# Fitting a nanobody to a DUF1090 protein

Target, a DUF1090 domain-containing protein from Colwelliaceae: MSNISNKFLTVPTMTLVGVLFFAWSTSAIASSSCTKLKGCEKKVCEIENQRIIANKHDNKPKVTRLTNALEKVKEQCTNDGLKAELIEDIAEAKTAVTEYEADLNKAVKQKDSDKIFKYKAKIKDKKRKIKQLQKKLSVLD

Starting nanobody: EVQLVESGGGLVQAGGSLRLSCVASGIGSGFPKMAWYRQPPGNERDWVATIEGGRKTYADSVKGRFTVSRDNAKNTLYLQMNSLEPEDTATYYCWDRFNQIWGQGTLVTVSS

The two are predicted to dock like this:
């Protein structure tokens, strides 16, 4: 009855996640190739990897944009700019946590268990991102 | 190619107000995130404010005094600065992180 249908439908769903995680796995391998670099050199490496991915997807406008961005970064990247970008990213992530905490409080008052679970997960993920960004800022990477 | 041009800087007394503009040219499709940064004389560049989608985020030192906004029809980013303090003296830059483009900056001097 549903076993064959669920089996095949579940597998395609896992395939969709697997395709994204294949790209993440490829990005993890590319991230490994950039992991020994620091500062502006690491930023250049990461933009180059994004351009490679865009090229594989035949996204010519994105390839052109990333090519131009790469040129600007090579000309203009500084430690001060990288620090300021990380400070911006940390502030944005903290603002998102505050917004999700307000949403969680509303969901708790409404006894909406699905929204409680959703916003707790979003807060956890964002707090992990904040820790990652704070570490990058502390080591200037 | 995207270009950013800031304007509206000048000399103002403490407690005063200024409105900065950043006109973006060469954009075909929007860039959803824009930011204001500032560089005080002799100091490092500091983040001031970011706008992305409907979300506005501010550095603690400017919350409640500064407001970032955007007019998408004019491709213009604004920074409304109220209750200015001498510590707000800086060259103000707009930033397109997506294209990695800085503007040339506009100087704001706040006298005590």
């Amino acid at each position: 009855m549903s076993n064959i249908s669920n089996k095949f439908l579940t597998v395609p769903t896992m395939t969709l996640v697997g395709v994204l995680f294949f790209a993440w796995s490829t990005s993890a391998i590319a991230s490994s190739s950039c992991t020994k670099l620091k500062g502006c050199e690491k930023k250049v490496c990461e933009i180059e990897n994004q351009r490679i991915i865009a090229n594989k997807h035949d996204n010519k406008p994105k390839v052109t944009r990333l090519t131009n961005a790469l040129e600007k970064v090579k000309e203009q990247c500084t430690n001060d700019g990288l620090k300021a970008e990380l400070i911006e990213d940390i502030a944005e992530a903290k603002t998102a946590v505050t917004e999700y905490e307000a949403d969680l409080n509303k969901a708790v008052k409404q006894k909406d268990s699905d929204k409680i679970f959703k916003y707790k997960a979003k807060i956890k993920d964002k707090k992990r991102k904040i820790k990652q960004l704070q570490k990058k800022l502390s080591v200037l990477d | 190619e995207v270009q950013l041009v800031e304007s509206g800087g000048g000399l103002v007394q403490a407690g005063g107000s200024l409105r900065l503009s950043c006109v973006a040219s060469g954009i075909g499709s929007g860039f959803p995130k824009m930011a204001w940064y500032r560089q005080p004389p002799g100091n490092e560049r500091d983040w001031v404010a970011t706008i992305e989608g409907g979300r506005k985020t501010y550095a603690d030192s400017v919350k409640g005094r500064f407001t970032v906004s955007r007019d998408n029809a004019k491709n213009t980013l604004y920074l409304q600065m109220n209750s200015l303090e001498p510590e707000d003296t800086a060259t103000y830059y707009c930033w397109d992180r997506f294209n990695q483009i800085w503007g040339q900056g506009t100087l704001v001097t706040v006298s005590s």

The site is helical. One stretch is rich in acids, including target Glu85, Glu88, Asp89, Glu92 and Glu99. Another mixes the basic Arg65 and Lys72 with the nonpolar Ala69 and Val73.

Residues are numbered sequentially along each chain, not by an antibody scheme, and every replacement is in the binder. All structures and binding changes here come from computation, not laboratory measurement.

## 1. Lys33 to Leu

Lys33 in CDR1 forms a salt bridge with target Glu92. What happens when leucine takes its place?

Prediction: The replacement is computed to be strongly unfavorable, with no reliable binding arrangement. Leucine cannot pair with an acid, so the lost charge is the likely cause.

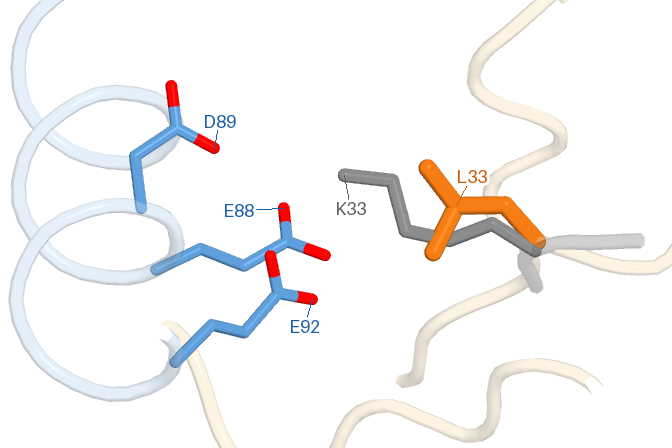
Lys33 to Leu, overlaid on the earlier pose, with the old side chain gray, the new one orange and target Glu88, Asp89 and Glu92 blue. Here and below, any dashes link polar atoms that lie close in one sampled model; the text follows the consensus of the predictions, so the two can differ.

## 2. Thr50 to Val, Arg55 to Trp, Ile101 to Val

In CDR2, Thr50 hydrogen-bonds to target Glu88 and Arg55 pairs with target Glu99. Ile101 in CDR3 rests against target Lys72. Do hydrophobic replacements suit these positions?

Prediction: Together they are predicted to diminish binding greatly, leaving the complex uncertain. Losing two polar links to acids may explain this, though no replacement is tested alone.

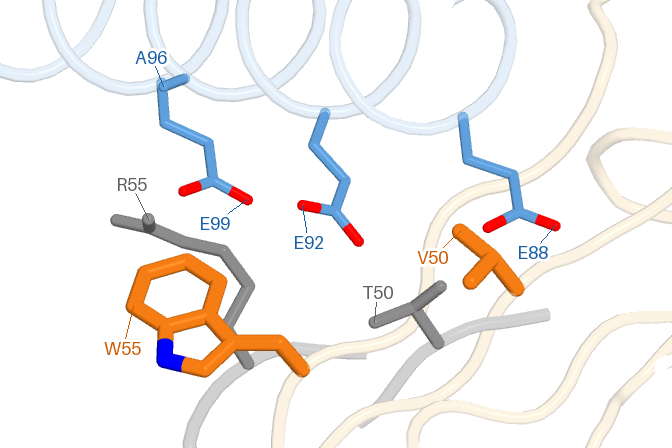
Thr50 to Val and Arg55 to Trp, with target Glu88, Glu92, Ala96 and Glu99.

## 3. Gln100 to Met

Gln100 in CDR3 hydrogen-bonds to target Lys43 and touches Ala69 and Val73. How does methionine compare?

Prediction: It is computed to be unfavorable. Met100 lies against target Lys72 and Val73, but the Lys43 bond disappears, as does a backbone bond between binder Phe98 and target Arg65. Nonpolar contact apparently does not repay those losses.

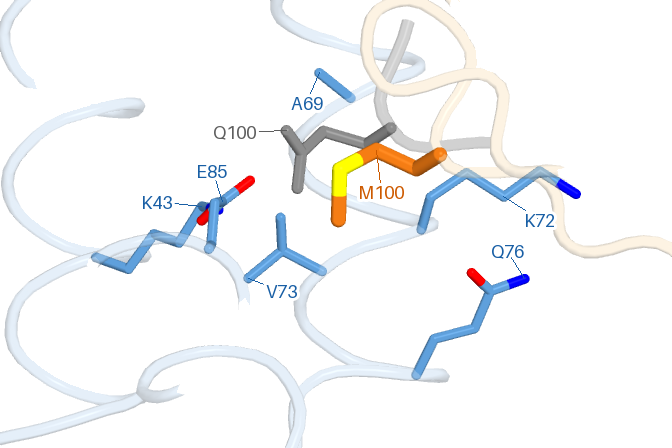
Gln100 to Met, with target Lys43, Ala69, Lys72 and Val73.

## 4. Arg55 to Gly, Phe98 to Asp, Gln100 to Phe

Arg55 pairs with target Glu99, Phe98 in CDR3 leans on target Arg65, and Gln100 bonds to target Lys43. What follows from replacing all three?

Prediction: The variant is predicted to diminish binding sharply and has no dependable pose. Aspartate could in principle pair with Arg65, but the lost interactions probably outweigh that.

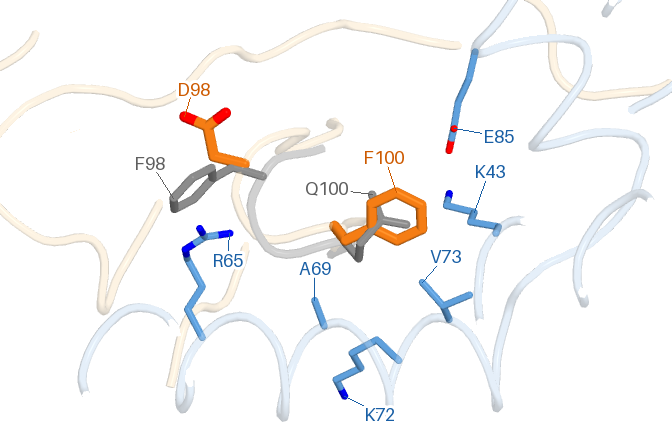
Gln100 to Phe and Phe98 to Asp on the earlier pose, with target Lys43, Arg65, Ala69 and Val73.

## 5. Arg97 to Tyr

Arg97 in CDR3 touches target Glu85 and forms a salt bridge with Asp89. Can an aromatic ring serve here?

Prediction: Tyrosine is computed to be highly unfavorable, and no convincing complex emerges. This acidic patch probably needs a positive partner.

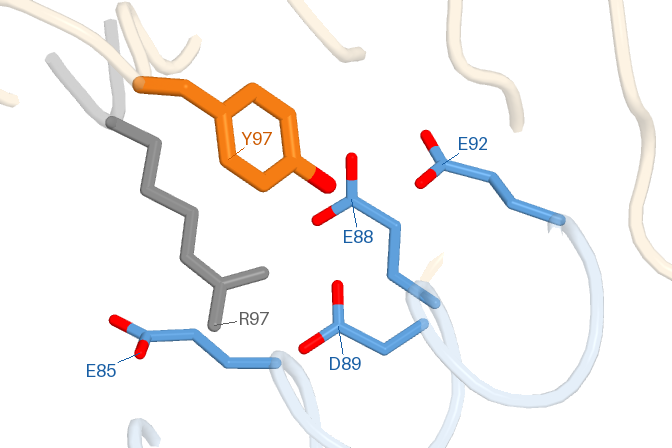
Arg97 to Tyr on the earlier pose, with target Glu85, Glu88, Asp89 and Glu92.

## 6. Phe98 to Tyr

Phe98 meets target Arg65 through packing and a backbone hydrogen bond. What does adding a hydroxyl do?

Prediction: Computed binding is essentially unchanged, so the starting design stays. Tyr98 adds a hydrogen bond to Arg65, and binder Lys33 gains a salt bridge with target Asp89. The contacts do not explain why these bring no benefit.

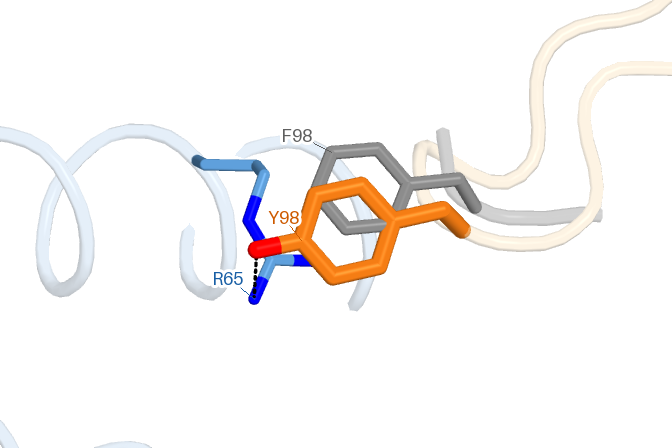
Phe98 to Tyr, with target Arg65.

## 7. Ile101 to Gln

Ile101 sits against target Lys72. How does a polar amide fare there?

Prediction: Glutamine is predicted to boost binding, making this the best design so far. Gln101 hydrogen-bonds to Lys72, whose charged tip plausibly prefers an amide to a hydrocarbon.

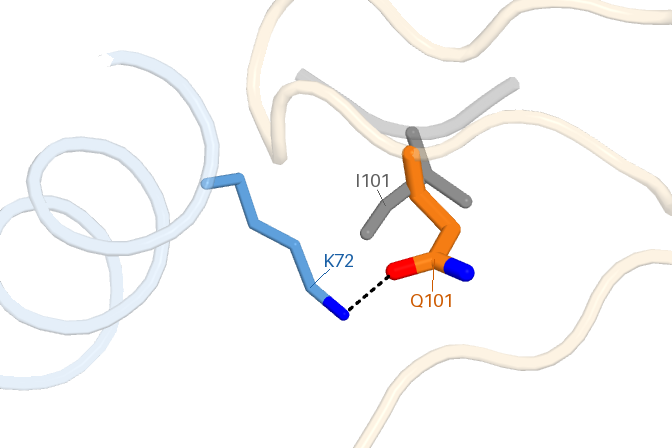
Ile101 to Gln, with target Lys72.

## 8. Ala35 to Leu, Arg97 to Trp, Phe98 to Val

Ala35 in CDR1 grazes target Glu88, Arg97 now pairs with target Glu88 and Asp89, and Phe98 touches target Arg65. What do these nonpolar replacements do?

Prediction: The combination is computed to be very unfavorable, with no trustworthy placement. Removing Arg97's charge is a likely contributor, as in variant 5.

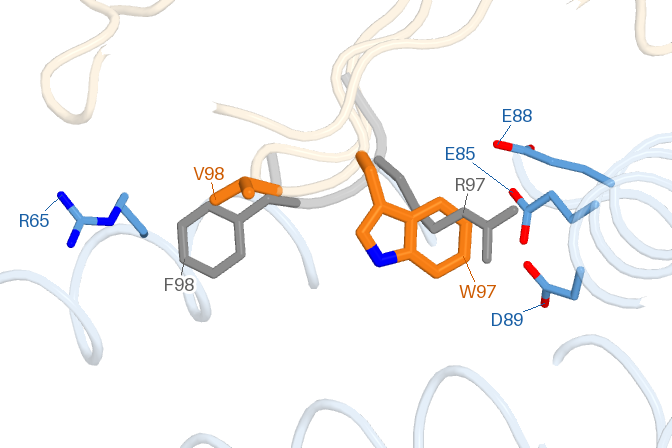
Arg97 to Trp and Phe98 to Val on the earlier pose, with target Arg65, Glu85, Glu88 and Asp89.

## 9. Phe31 to Tyr, Arg55 to Ser, Gln101 to Arg

Phe31 in CDR1 has no consistent target contact. Arg55 touches target Thr95 and Ala96 and pairs with Glu99, while Gln101 bonds to target Lys72. How does this trio fare?

Prediction: It is predicted to diminish binding greatly, and its pose is unresolved. Serine gives up a salt bridge, and Arg101 may repel Lys72. Either could be responsible.

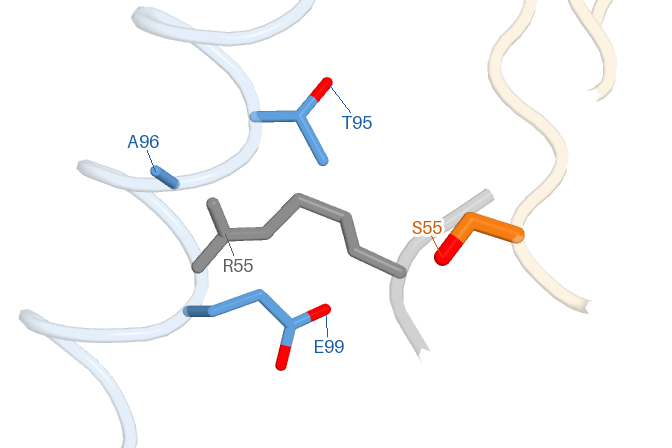
Arg55 to Ser, with target Thr95, Ala96 and Glu99.

## 10. Ala35 to Ile

Ala35 only just reaches target Glu88. What does a larger side chain bring?

Prediction: Isoleucine is computed to be strongly unfavorable, yielding no reliable complex. The slight original contact does not explain this. Added bulk may crowd the interface or the binder's fold, which would also fit leucine in variant 8.

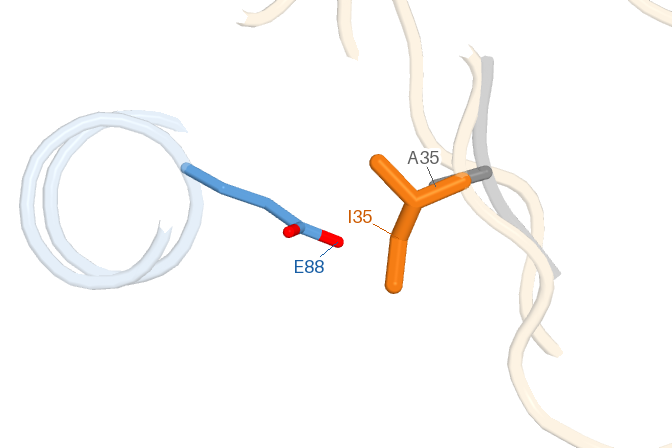
Ala35 to Ile on the earlier pose, with target Glu88.

## 11. Trp95 to Lys

Trp95 in CDR3 brushes target Glu85. What if a flexible, positive side chain replaces its rings?

Prediction: The change is computed to be favorable and joins Gln101 in the best design so far. Lys95 forms a salt bridge with Glu85, which seems to outweigh repulsion from nearby target Lys43. Other contacts shift too: binder Arg45 gains a backbone bond to target Asp80, while Gln101 loses its bond to target Lys72.

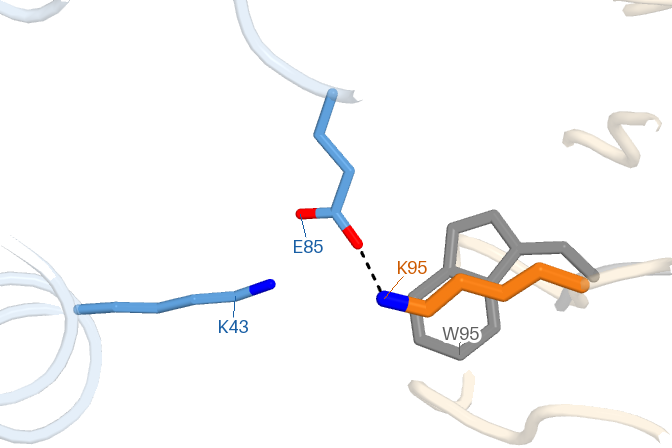
Trp95 to Lys, with target Lys43 and Glu85.

## 12. Thr50 to Ser

Thr50 hydrogen-bonds to target Glu88 and touches both it and Glu92. Does its methyl group matter?

Prediction: Serine is computed to be about neutral, and Thr50 stays. Ser50 bonds to both glutamates but loses the packing against Glu92, suggesting an even trade.

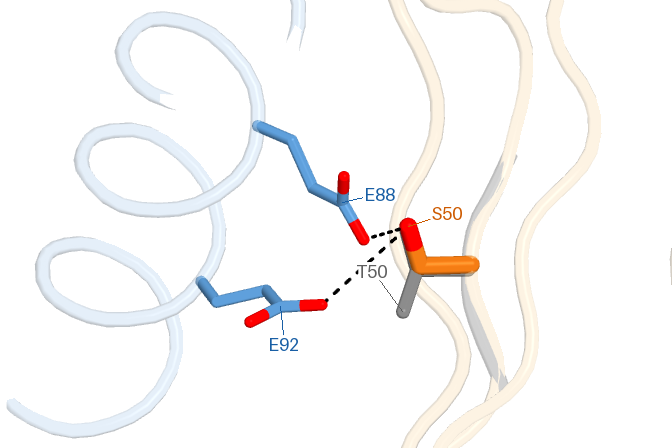
Thr50 to Ser, with target Glu88 and Glu92.

## 13. Lys95 to Arg, Arg97 to Lys, Gln100 to Met

Lys95 pairs with target Glu85, Arg97 pairs with target Glu88 and Asp89, and Gln100 bonds to target Lys43. What happens when shapes change but charges stay?

Prediction: These replacements are predicted to diminish binding severely, with no clear docking arrangement. Met100 alone has a smaller cost in the starting design, so the geometry of the basic side chains may matter too.

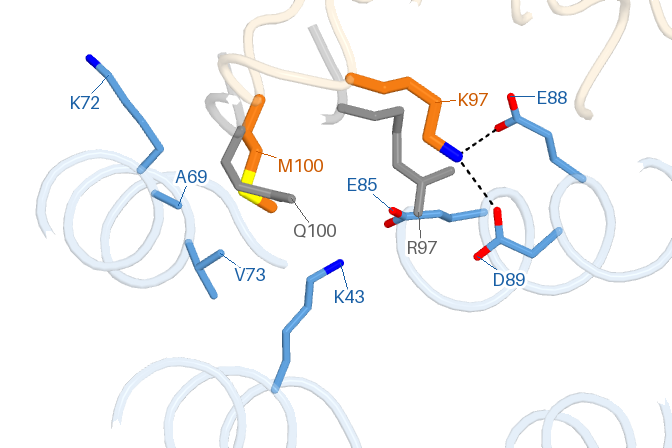
Gln100 to Met and Arg97 to Lys, with target Lys43, Val73, Glu85, Glu88 and Asp89.

## 14. Gly30 to Phe, Lys33 to Arg, Gln101 to Ile

Gly30 in CDR1 lacks a steady partner, Lys33 now bridges target Asp89 and Glu92, and Gln101 rests on target Lys72. How do two larger residues and a return to isoleucine compare?

Prediction: The set is computed to be highly unfavorable, and no credible pose is found. Arginine may fit poorly at position 33, but the three effects cannot be separated.

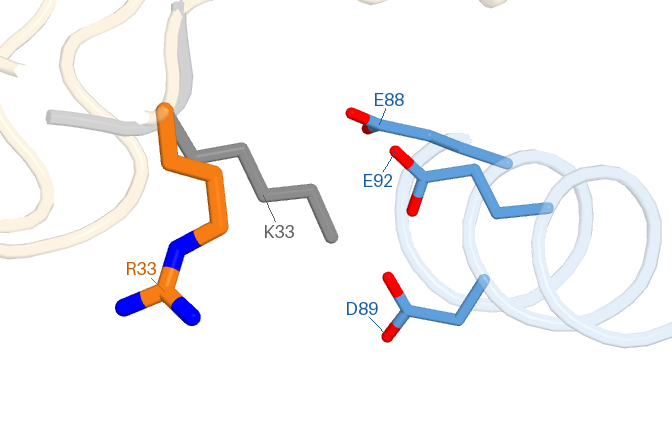
Lys33 to Arg on the earlier pose, with target Glu88, Asp89 and Glu92.

## 15. Gly30 to Phe, Glu52 to Arg, Asn99 to Glu

Gly30 has no lasting contact, Glu52 in CDR2 lies near the like-charged target Glu92, and Asn99 in CDR3 skims target Arg65 and Ala69. What comes of adding a ring and altering two charges?

Prediction: The variant is predicted to boost binding, and all three replacements are kept. Arg52 forms a salt bridge with target Glu92. Binder Glu99 lies against target Arg65 and hydrogen-bonds to Asn68, while Phe30 scarcely reaches Arg65. Turning repulsion into attraction is a plausible reason, though no single replacement can take the credit.

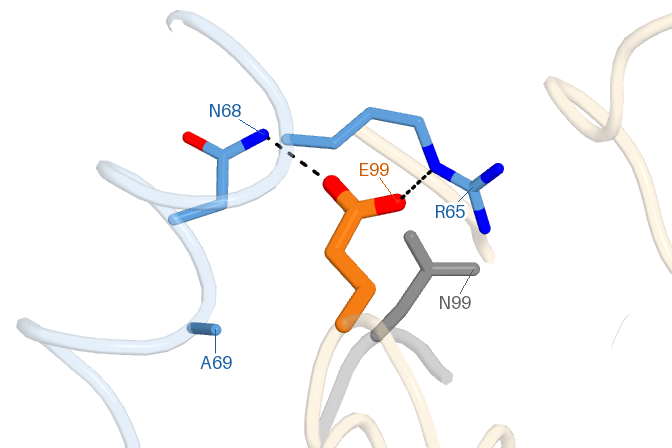
Asn99 to Glu, with target Arg65, Asn68 and Ala69.

## What this target wants

Variant 15 is the overall best, with predicted binding far better than the start. It carries Gly30 to Phe, Glu52 to Arg, Trp95 to Lys, Asn99 to Glu and Ile101 to Gln.

Final nanobody: EVQLVESGGGLVQAGGSLRLSCVASGIGSFFPKMAWYRQPPGNERDWVATIRGGRKTYADSVKGRFTVSRDNAKNTLYLQMNSLEPEDTATYYCKDRFEQQWGQGTLVTVSS

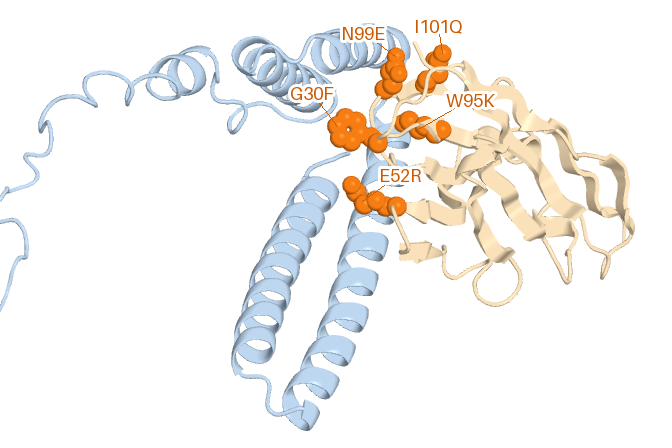
The final complex, with the target pale blue, the binder pale orange and the changed side chains as orange spheres.

The predictions favor positive side chains facing the target's acids: Lys33 at Glu88, Asp89 and Glu92, Arg97 at Glu85, Glu88 and Asp89, and Lys95 at Glu85. Single replacements support each of these. Binder Arg52 and Arg55 extend the pattern, although both positions change only in combinations.

Around these charges, the predictions favor polar partners: a small hydroxyl residue at position 50 for target Glu88, Gln100 for target Lys43, and glutamine over isoleucine at 101. Binder Tyr37 and Trp47 supply framework packing but are never varied, and position 98 accepts phenylalanine or tyrosine against target Arg65.

They argue against removing the charge at binder position 33 or 97, adding bulk at 35, or making 100 hydrophobic. They also caution against treating lysine and arginine as interchangeable, although those swaps appear only alongside other changes.